Target, a TrfB transcriptional repressor domain-containing protein from Variovorax: MTRSEFNALSKRARLRATLSRDAAYMVLVGGVRPGIAAREVGTTPQALTNTLRKLRDAMKESTAHSRTHAAADHHVGS

Starting nanobody: QVQLVETGGGLVQTGGSLRLSCKASGRTDDILSMGWFRQAPGKERDFVAKIIWIGGHTTYADSVKGRFTISRDNASNMVYLLMNNLKPEDTAVYYCAARVAGRSGYRGTDGYYYWGQGTQVTVSS

Co-folded model of the target and the binder:
Amino acid sequence: MTRSEFNALSKRARLRATLSRDAAYMVLVGGVRPGIAAREVGTTPQALTNTLRKLRDAMKESTAHSRTHAAADHHVGS
Amino acid sequence: QVQLVETGGGLVQTGGSLRLSCKASGRTDDILSMGWFRQAPGKERDFVAKIIWIGGHTTYADSVKGRFTISRDNASNMVYLLMNNLKPEDTAVYYCAARVAGRSGYRGTDGYYYWGQGTQVTVSS
């Protein structure tokens, strides 16, 4: 993942400037293993896991919106 | 490829101060964190201090907290280690190291892939 892609995804997920966001950057952009990233910035593994889950959910929702928009999903709340 | 060059080492009396400098050059865009490590004769290389590049957060080994301060100048790609109240136990070769994107999966020294040549710090009684 590029820096620009991470920044866009982080904004969509409404991540604040936290140690866990910095650790997620190291994982997704830097290729650092999650346990090492958490130790590097000084956050907990649980906080990093939660942040990565938020980012993954934001990615799925973006993909779902793209499919729904293209696939004319008309049963979601008219 | 990143090159790191340390300066500022030397001989100092107990209670004295030194400031180490590290200049990063080359492909510095991918730096994730930079840190200082030290190795005394016959001992393993020990963590001293680090700074997270994106957020600026600093971390210190317990043995140096309150005496050492790491800082950075992102514009010049400089990292500094201000060492106050030096003790004979601080005698070591001090190494600057950088963790970079794409190389952080490498094990070894906690994924710090690039290292300087080291600078000697000697604290006399």

The site is largely helical. In the starting complex, target Leu19, Asp22, Tyr25, Met26 and Val41 meet mostly nonpolar side chains from the binder's CDR1 and CDR2, while CDR3 lies against target Gly30 and Val32. Target Glu40 is surrounded by binder Ser33, Lys50, Arg99 and Tyr112. Numbering is sequential along each chain, with no antibody scheme, and every replacement is in the binder. All structures and binding effects here come from computation, not experiment.

Round 1 makes Ile52Tyr, His57Met and Arg99Phe, and the variant's affinity is estimated to be higher than the starting design's. In CDR2, Tyr52 keeps isoleucine's contacts with target Met26 and Val41 and trades Glu40 for Leu19 and Asp22, while Met57 extends beyond Leu19 to Ala17 and Thr18. In CDR3, Phe99 gives up a salt bridge to target Glu40 but adds packing against Met26 and Val32. The pose shifts, costing hydrogen bonds from binder Ser33 and Gly102, so broader nonpolar contact may outweigh the polar losses. All three replacements enter the working design.

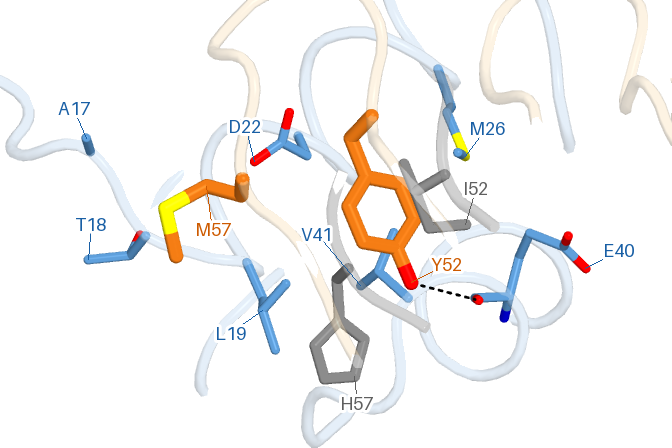
Ile52Tyr and His57Met, with old side chains gray, new ones orange and target residues, including Leu19, Met26 and Val41, blue. Each close-up shows one of several predicted models, with close polar atoms joined by dashes; a bond that most other predictions lack is treated as absent in the text.

Round 2 tries Asp29Asn, Gly55Arg and Asp110Ile, which together probably impair binding severely. No reliable pose emerges. Binder Asp29 and Gly55 only graze target Arg3 and Asp22, respectively, but CDR3 Asp110 forms a salt bridge with target Arg33 that isoleucine cannot make. The working design stays.

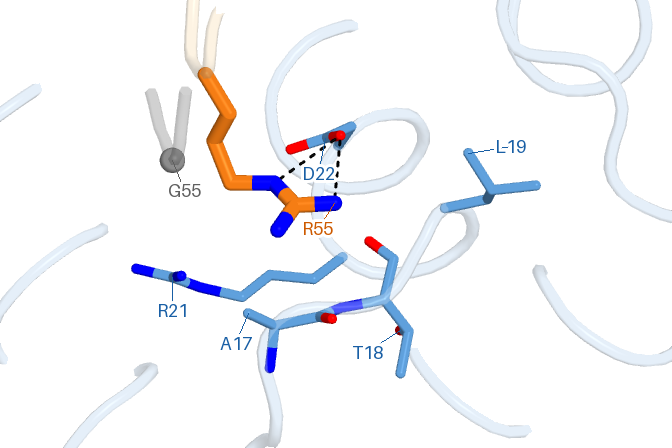
Gly55Arg near target Leu19, Arg21 and Asp22.

In round 3, as a result of Leu32Arg, Asp110Ile and Tyr113Phe, predicted affinity falls sharply. The complex cannot be modelled with confidence, and the variant is dropped. CDR1 Leu32 rests on target Tyr25, Met26 and Gly30, an uncharged patch that may suit arginine poorly. The CDR3 replacements remove both the charge facing target Arg33 and the Tyr113 hydroxyl that bonds to target Glu40.

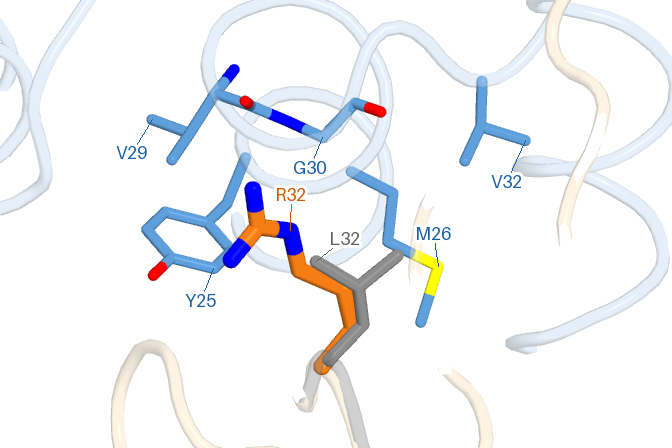
Leu32Arg overlaid on the earlier pose, beside target Tyr25, Met26 and Gly30.

Round 4 brings Leu32Phe, Lys50Arg and Arg107Gln, which, per the model, probably impair recognition of the target. Phe32 keeps leucine's partners and adds target Val29, while Gln107, replacing a residue with no steady contact, brushes Gly31. In CDR2, Arg50 preserves lysine's hydrogen bond to the target Glu40 backbone but loses the salt bridge, plausibly the main cost. None is kept.

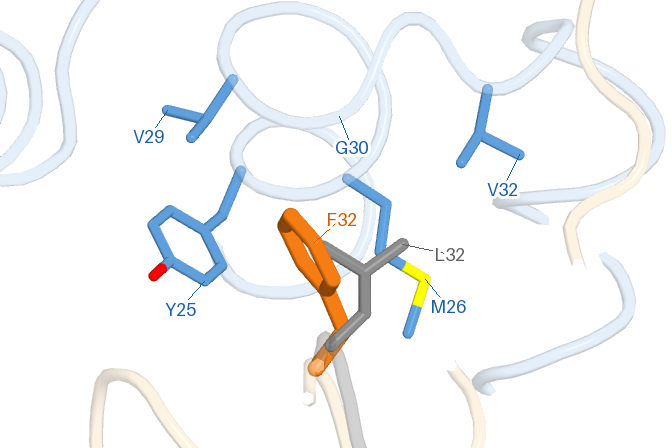
Leu32Phe against target Tyr25, Met26, Val29 and Gly30.

Round 5, Tyr52Phe with Ala101Thr and Tyr113Phe: a worse predicted binder. Phe52 retains tyrosine's packing and adds target Glu40, and CDR3 Thr101 gains a hydrogen bond to the backbone of target Gly30, which alanine simply lies against. Phe113, however, loses the hydrogen bond to Glu40 and most of its contact there. That may outweigh the gains, and the working design stands.

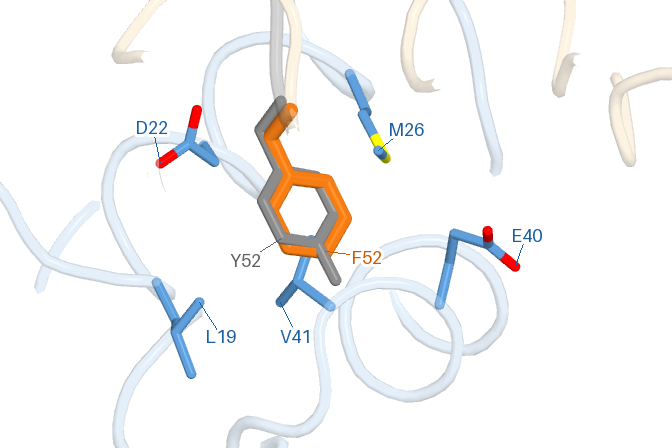
Tyr52Phe among target Leu19, Asp22, Met26, Glu40 and Val41.

Round 6 combines Leu32Pro, Tyr52Arg and Gly108Leu, and estimated affinity is far below the working design's. With no dependable pose, the cause is uncertain. Proline constrains the CDR1 backbone, arginine brings charge to a position packed against target Leu19, Met26 and Val41, and leucine adds bulk where CDR3 skims target Gly31 and Arg33. The set is discarded.

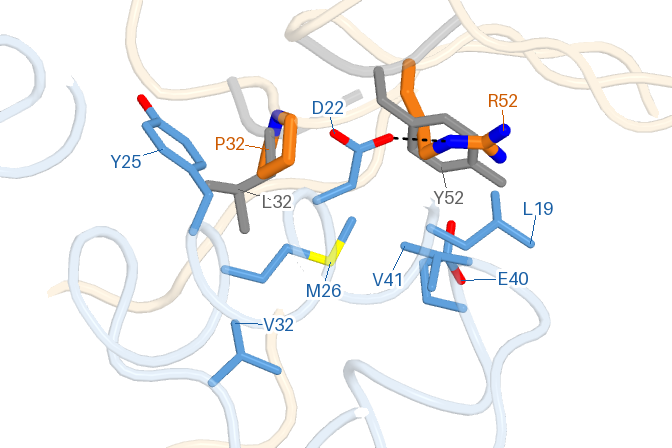
Tyr52Arg and Leu32Pro with target Leu19, Tyr25, Met26 and Val41.

Round 7 pairs Ile54Val with Phe99Arg, probably weakening binding greatly. The variant has no convincing placement and is set aside. Valine shortens a CDR2 side chain lying on target Phe6, Asp22 and Tyr25, and arginine removes the ring against Met26, Val32 and Glu40. Arg99 is accommodated in the starting complex, so it may fit poorly only alongside the other changes.

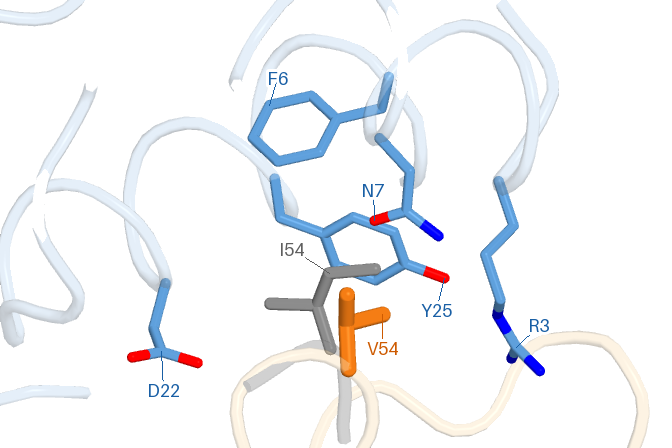
Ile54Val overlaid on the earlier pose, near target Phe6, Asp22 and Tyr25.

In round 8, Ile31Thr and Tyr52Arg cause a steep drop in computed affinity. No trustworthy pose results, and neither is kept. Binder Ile31 has no steady target contact, so suspicion falls on losing the Tyr52 ring from a largely hydrophobic surface, though an effect on CDR1 shape remains possible.

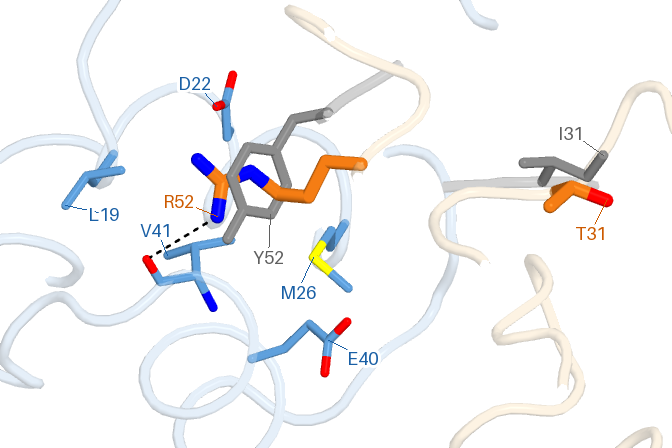
Tyr52Arg and Ile31Thr, with target Leu19, Asp22, Met26 and Val41.

Round 9 introduces Asp29Gln, Leu32Val and Gly108Val, which the model suggests badly impair recognition. The pose is unresolved and the variant is dropped. Valine at 32 may be too short to cover target Tyr25 and Met26, and at 108 it may restrict a turn that glycine allows. The faint contact between binder Asp29 and target Arg3 explains little.

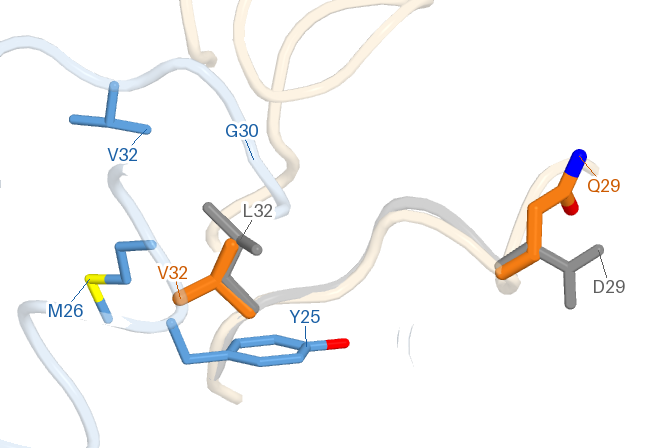
Leu32Val and Asp29Gln overlaid on the earlier pose, with target Tyr25, Met26 and Gly30.

Round 10, Gly55Pro with Asp110Asn and Tyr113Arg: a much worse binder by prediction. No credible complex is obtained, and the working design stays. Proline stiffens CDR2 beside target Asp22, and asparagine lacks the charge to pair with target Arg33. Arginine could in principle pair with target Glu40, but it displaces a tyrosine that both packs and hydrogen-bonds there.

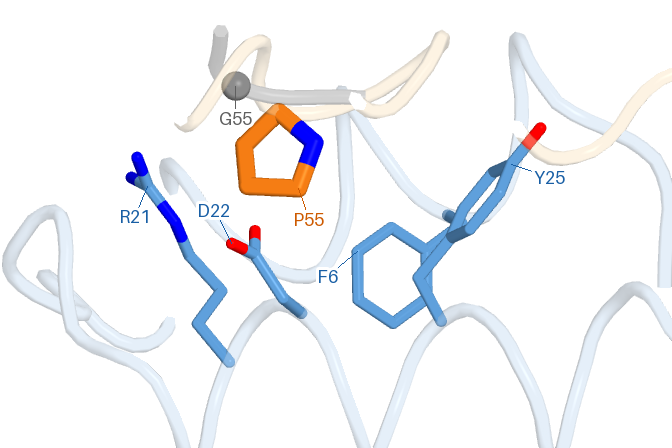
Gly55Pro near target Arg21, Asp22 and Tyr25.

Round 11 makes Ile31Val, Ser33Asp and Asp110Asn, and affinity is estimated to be much lower than the working design's. Lacking a reliable pose, the variant is discarded. Position 31 has no steady contact to lose, but CDR1 Ser33 sits at the edge of target Met26 and Glu40, where aspartate would face a like charge. Asn110 again forfeits the salt bridge to target Arg33.

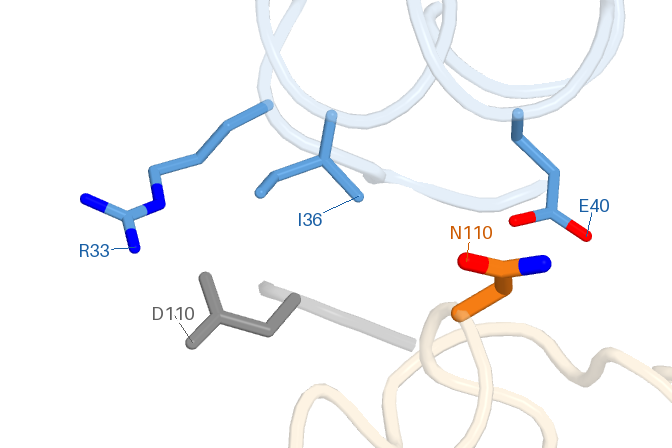
Asp110Asn overlaid on the earlier pose, beside target Arg33, Ile36 and Glu40.

Round 12 tries Trp53Thr and Tyr113His, which probably do serious harm to binding. The pose is uncertain, and neither carries forward. Histidine can donate a hydrogen bond but may not reach target Glu40 as tyrosine does. CDR2 Trp53 makes only glancing contact with target Arg3, so contacts reveal little about its part.

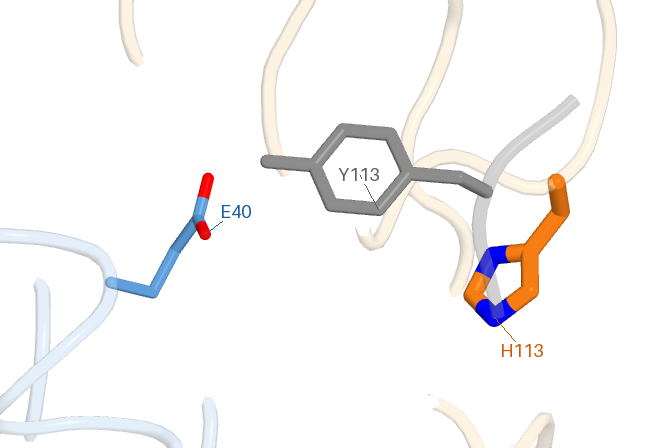
Tyr113His beside target Glu40.

In round 13, following Leu32Glu, Gly55Leu and Gly108Gln, expected affinity decreases greatly. No convincing pose is found. Glutamate brings charge to the patch formed by target Tyr25, Met26 and Gly30, and the two loop glycines, near target Asp22 and Gly31 respectively, acquire side chains that may cost flexibility. The working design is unchanged.

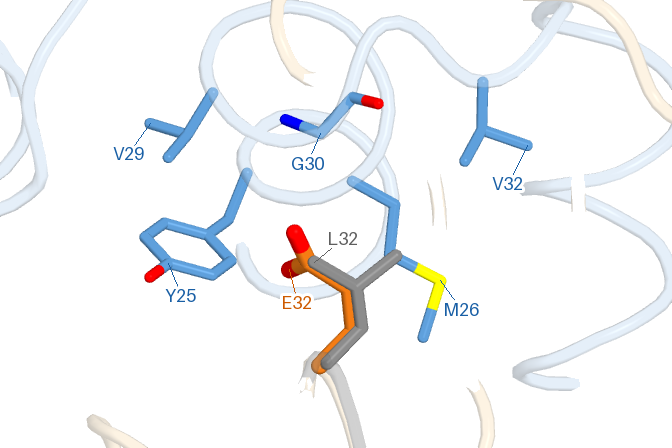
Leu32Glu overlaid on the earlier pose, by target Tyr25, Met26 and Gly30.

Round 14 pairs Ser33Leu with Ile54Gly, which, per the model, probably enhance recognition of the target. Leu33 packs against target Met26, which serine only brushes, while binder Phe99 loses that contact. Gly54 gives up packing on target Phe6, Asp22 and Tyr25, but the backbones of binder residues 54, 55 and 57 now all hydrogen-bond to Asp22. Removing the branched side chain may let CDR2 close around this carboxylate, although the two contributions cannot be separated. Both join the working design.

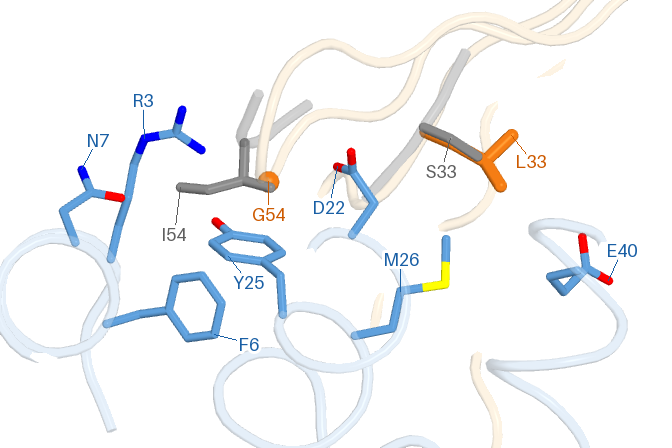
Ile54Gly and Ser33Leu with target Phe6, Asp22, Tyr25 and Met26.

Round 15, Leu33Ser with Gly55Met and Tyr113Arg: a far worse predicted binder. Ser33 loses the packing on target Met26, and Arg113 makes no steady contact in place of tyrosine's hold on Glu40. Met55 keeps its backbone bond to target Asp22 and adds packing there and on Arg21. Elsewhere, binder Tyr52 gains contact with Glu40 but leaves Leu19, Lys50 loses its bond to the Glu40 backbone, and Asp110 loses its salt bridge to Arg33. These scattered losses probably dominate, and the variant is dropped.

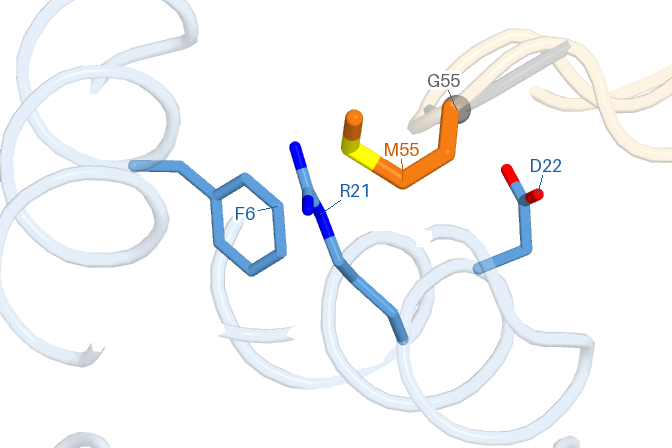
Gly55Met near target Phe6, Arg21 and Asp22.

Round 16 makes Lys50Leu and Tyr52Trp, and estimated affinity is far lower than the working design's. No dependable pose emerges, and neither is kept. Leucine can supply neither of lysine's polar links to target Glu40. Tryptophan may fit poorly between target Leu19, Met26 and Val41, and may not reproduce the hydrogen bond Tyr52 now makes to the Glu40 backbone.

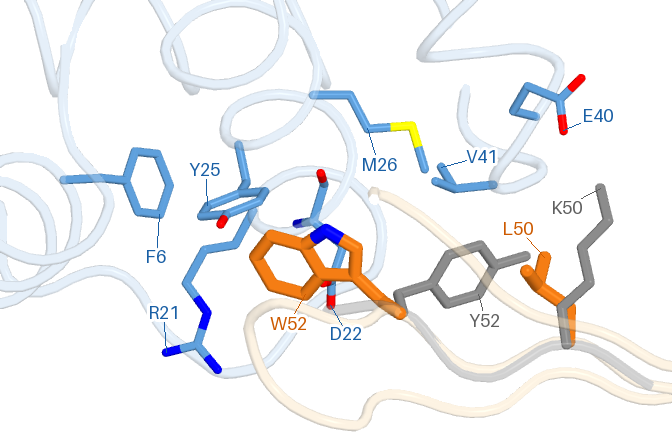
Tyr52Trp and Lys50Leu overlaid on the earlier pose, with target Asp22, Met26, Glu40 and Val41.

The best design is that of round 14, carrying Ser33Leu, Ile52Tyr, Ile54Gly, His57Met and Arg99Phe. It has a confidently modelled interface and is predicted to bind far better than the starting nanobody.

Its sequence: QVQLVETGGGLVQTGGSLRLSCKASGRTDDILLMGWFRQAPGKERDFVAKIYWGGGMTTYADSVKGRFTISRDNASNMVYLLMNNLKPEDTAVYYCAAFVAGRSGYRGTDGYYYWGQGTQVTVSS

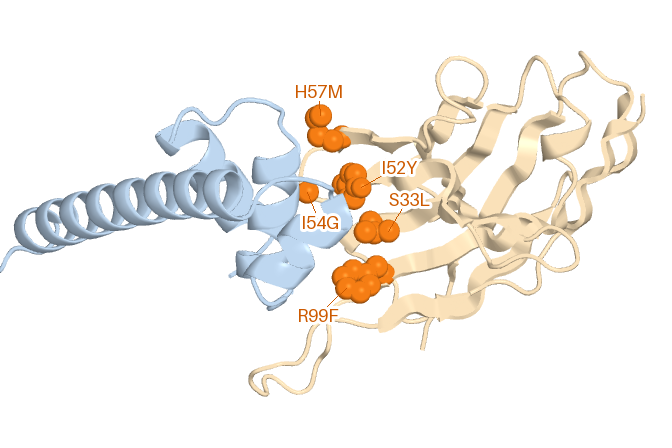
The final complex, with the target pale blue, the binder pale orange and side chains that differ from the start as orange spheres.

For this target, the predictions favor nonpolar cover ringed by specific polar contacts. Binder Leu32, Leu33 and Tyr52 cover target Met26 and its neighbors, Met57 lies over Leu19, and Phe99 packs on Glu40. Glycines at binder 54 and 55 suit backbone bonding to target Asp22. Target Glu40 is best served by binder Lys50 and the ring and hydroxyl of Tyr113, and target Arg33 by the negative charge of Asp110.

Because replacements always come in groups, individual preferences remain inferences. The predictions argue against charge at binder 32 or 52, an acid at 33, a neutral residue at 110 and side chains at 55 or 108. Even conservative replacements of Leu32, Lys50, Tyr52 and Tyr113 appear only in variants predicted to bind worse, so these are best left as they are.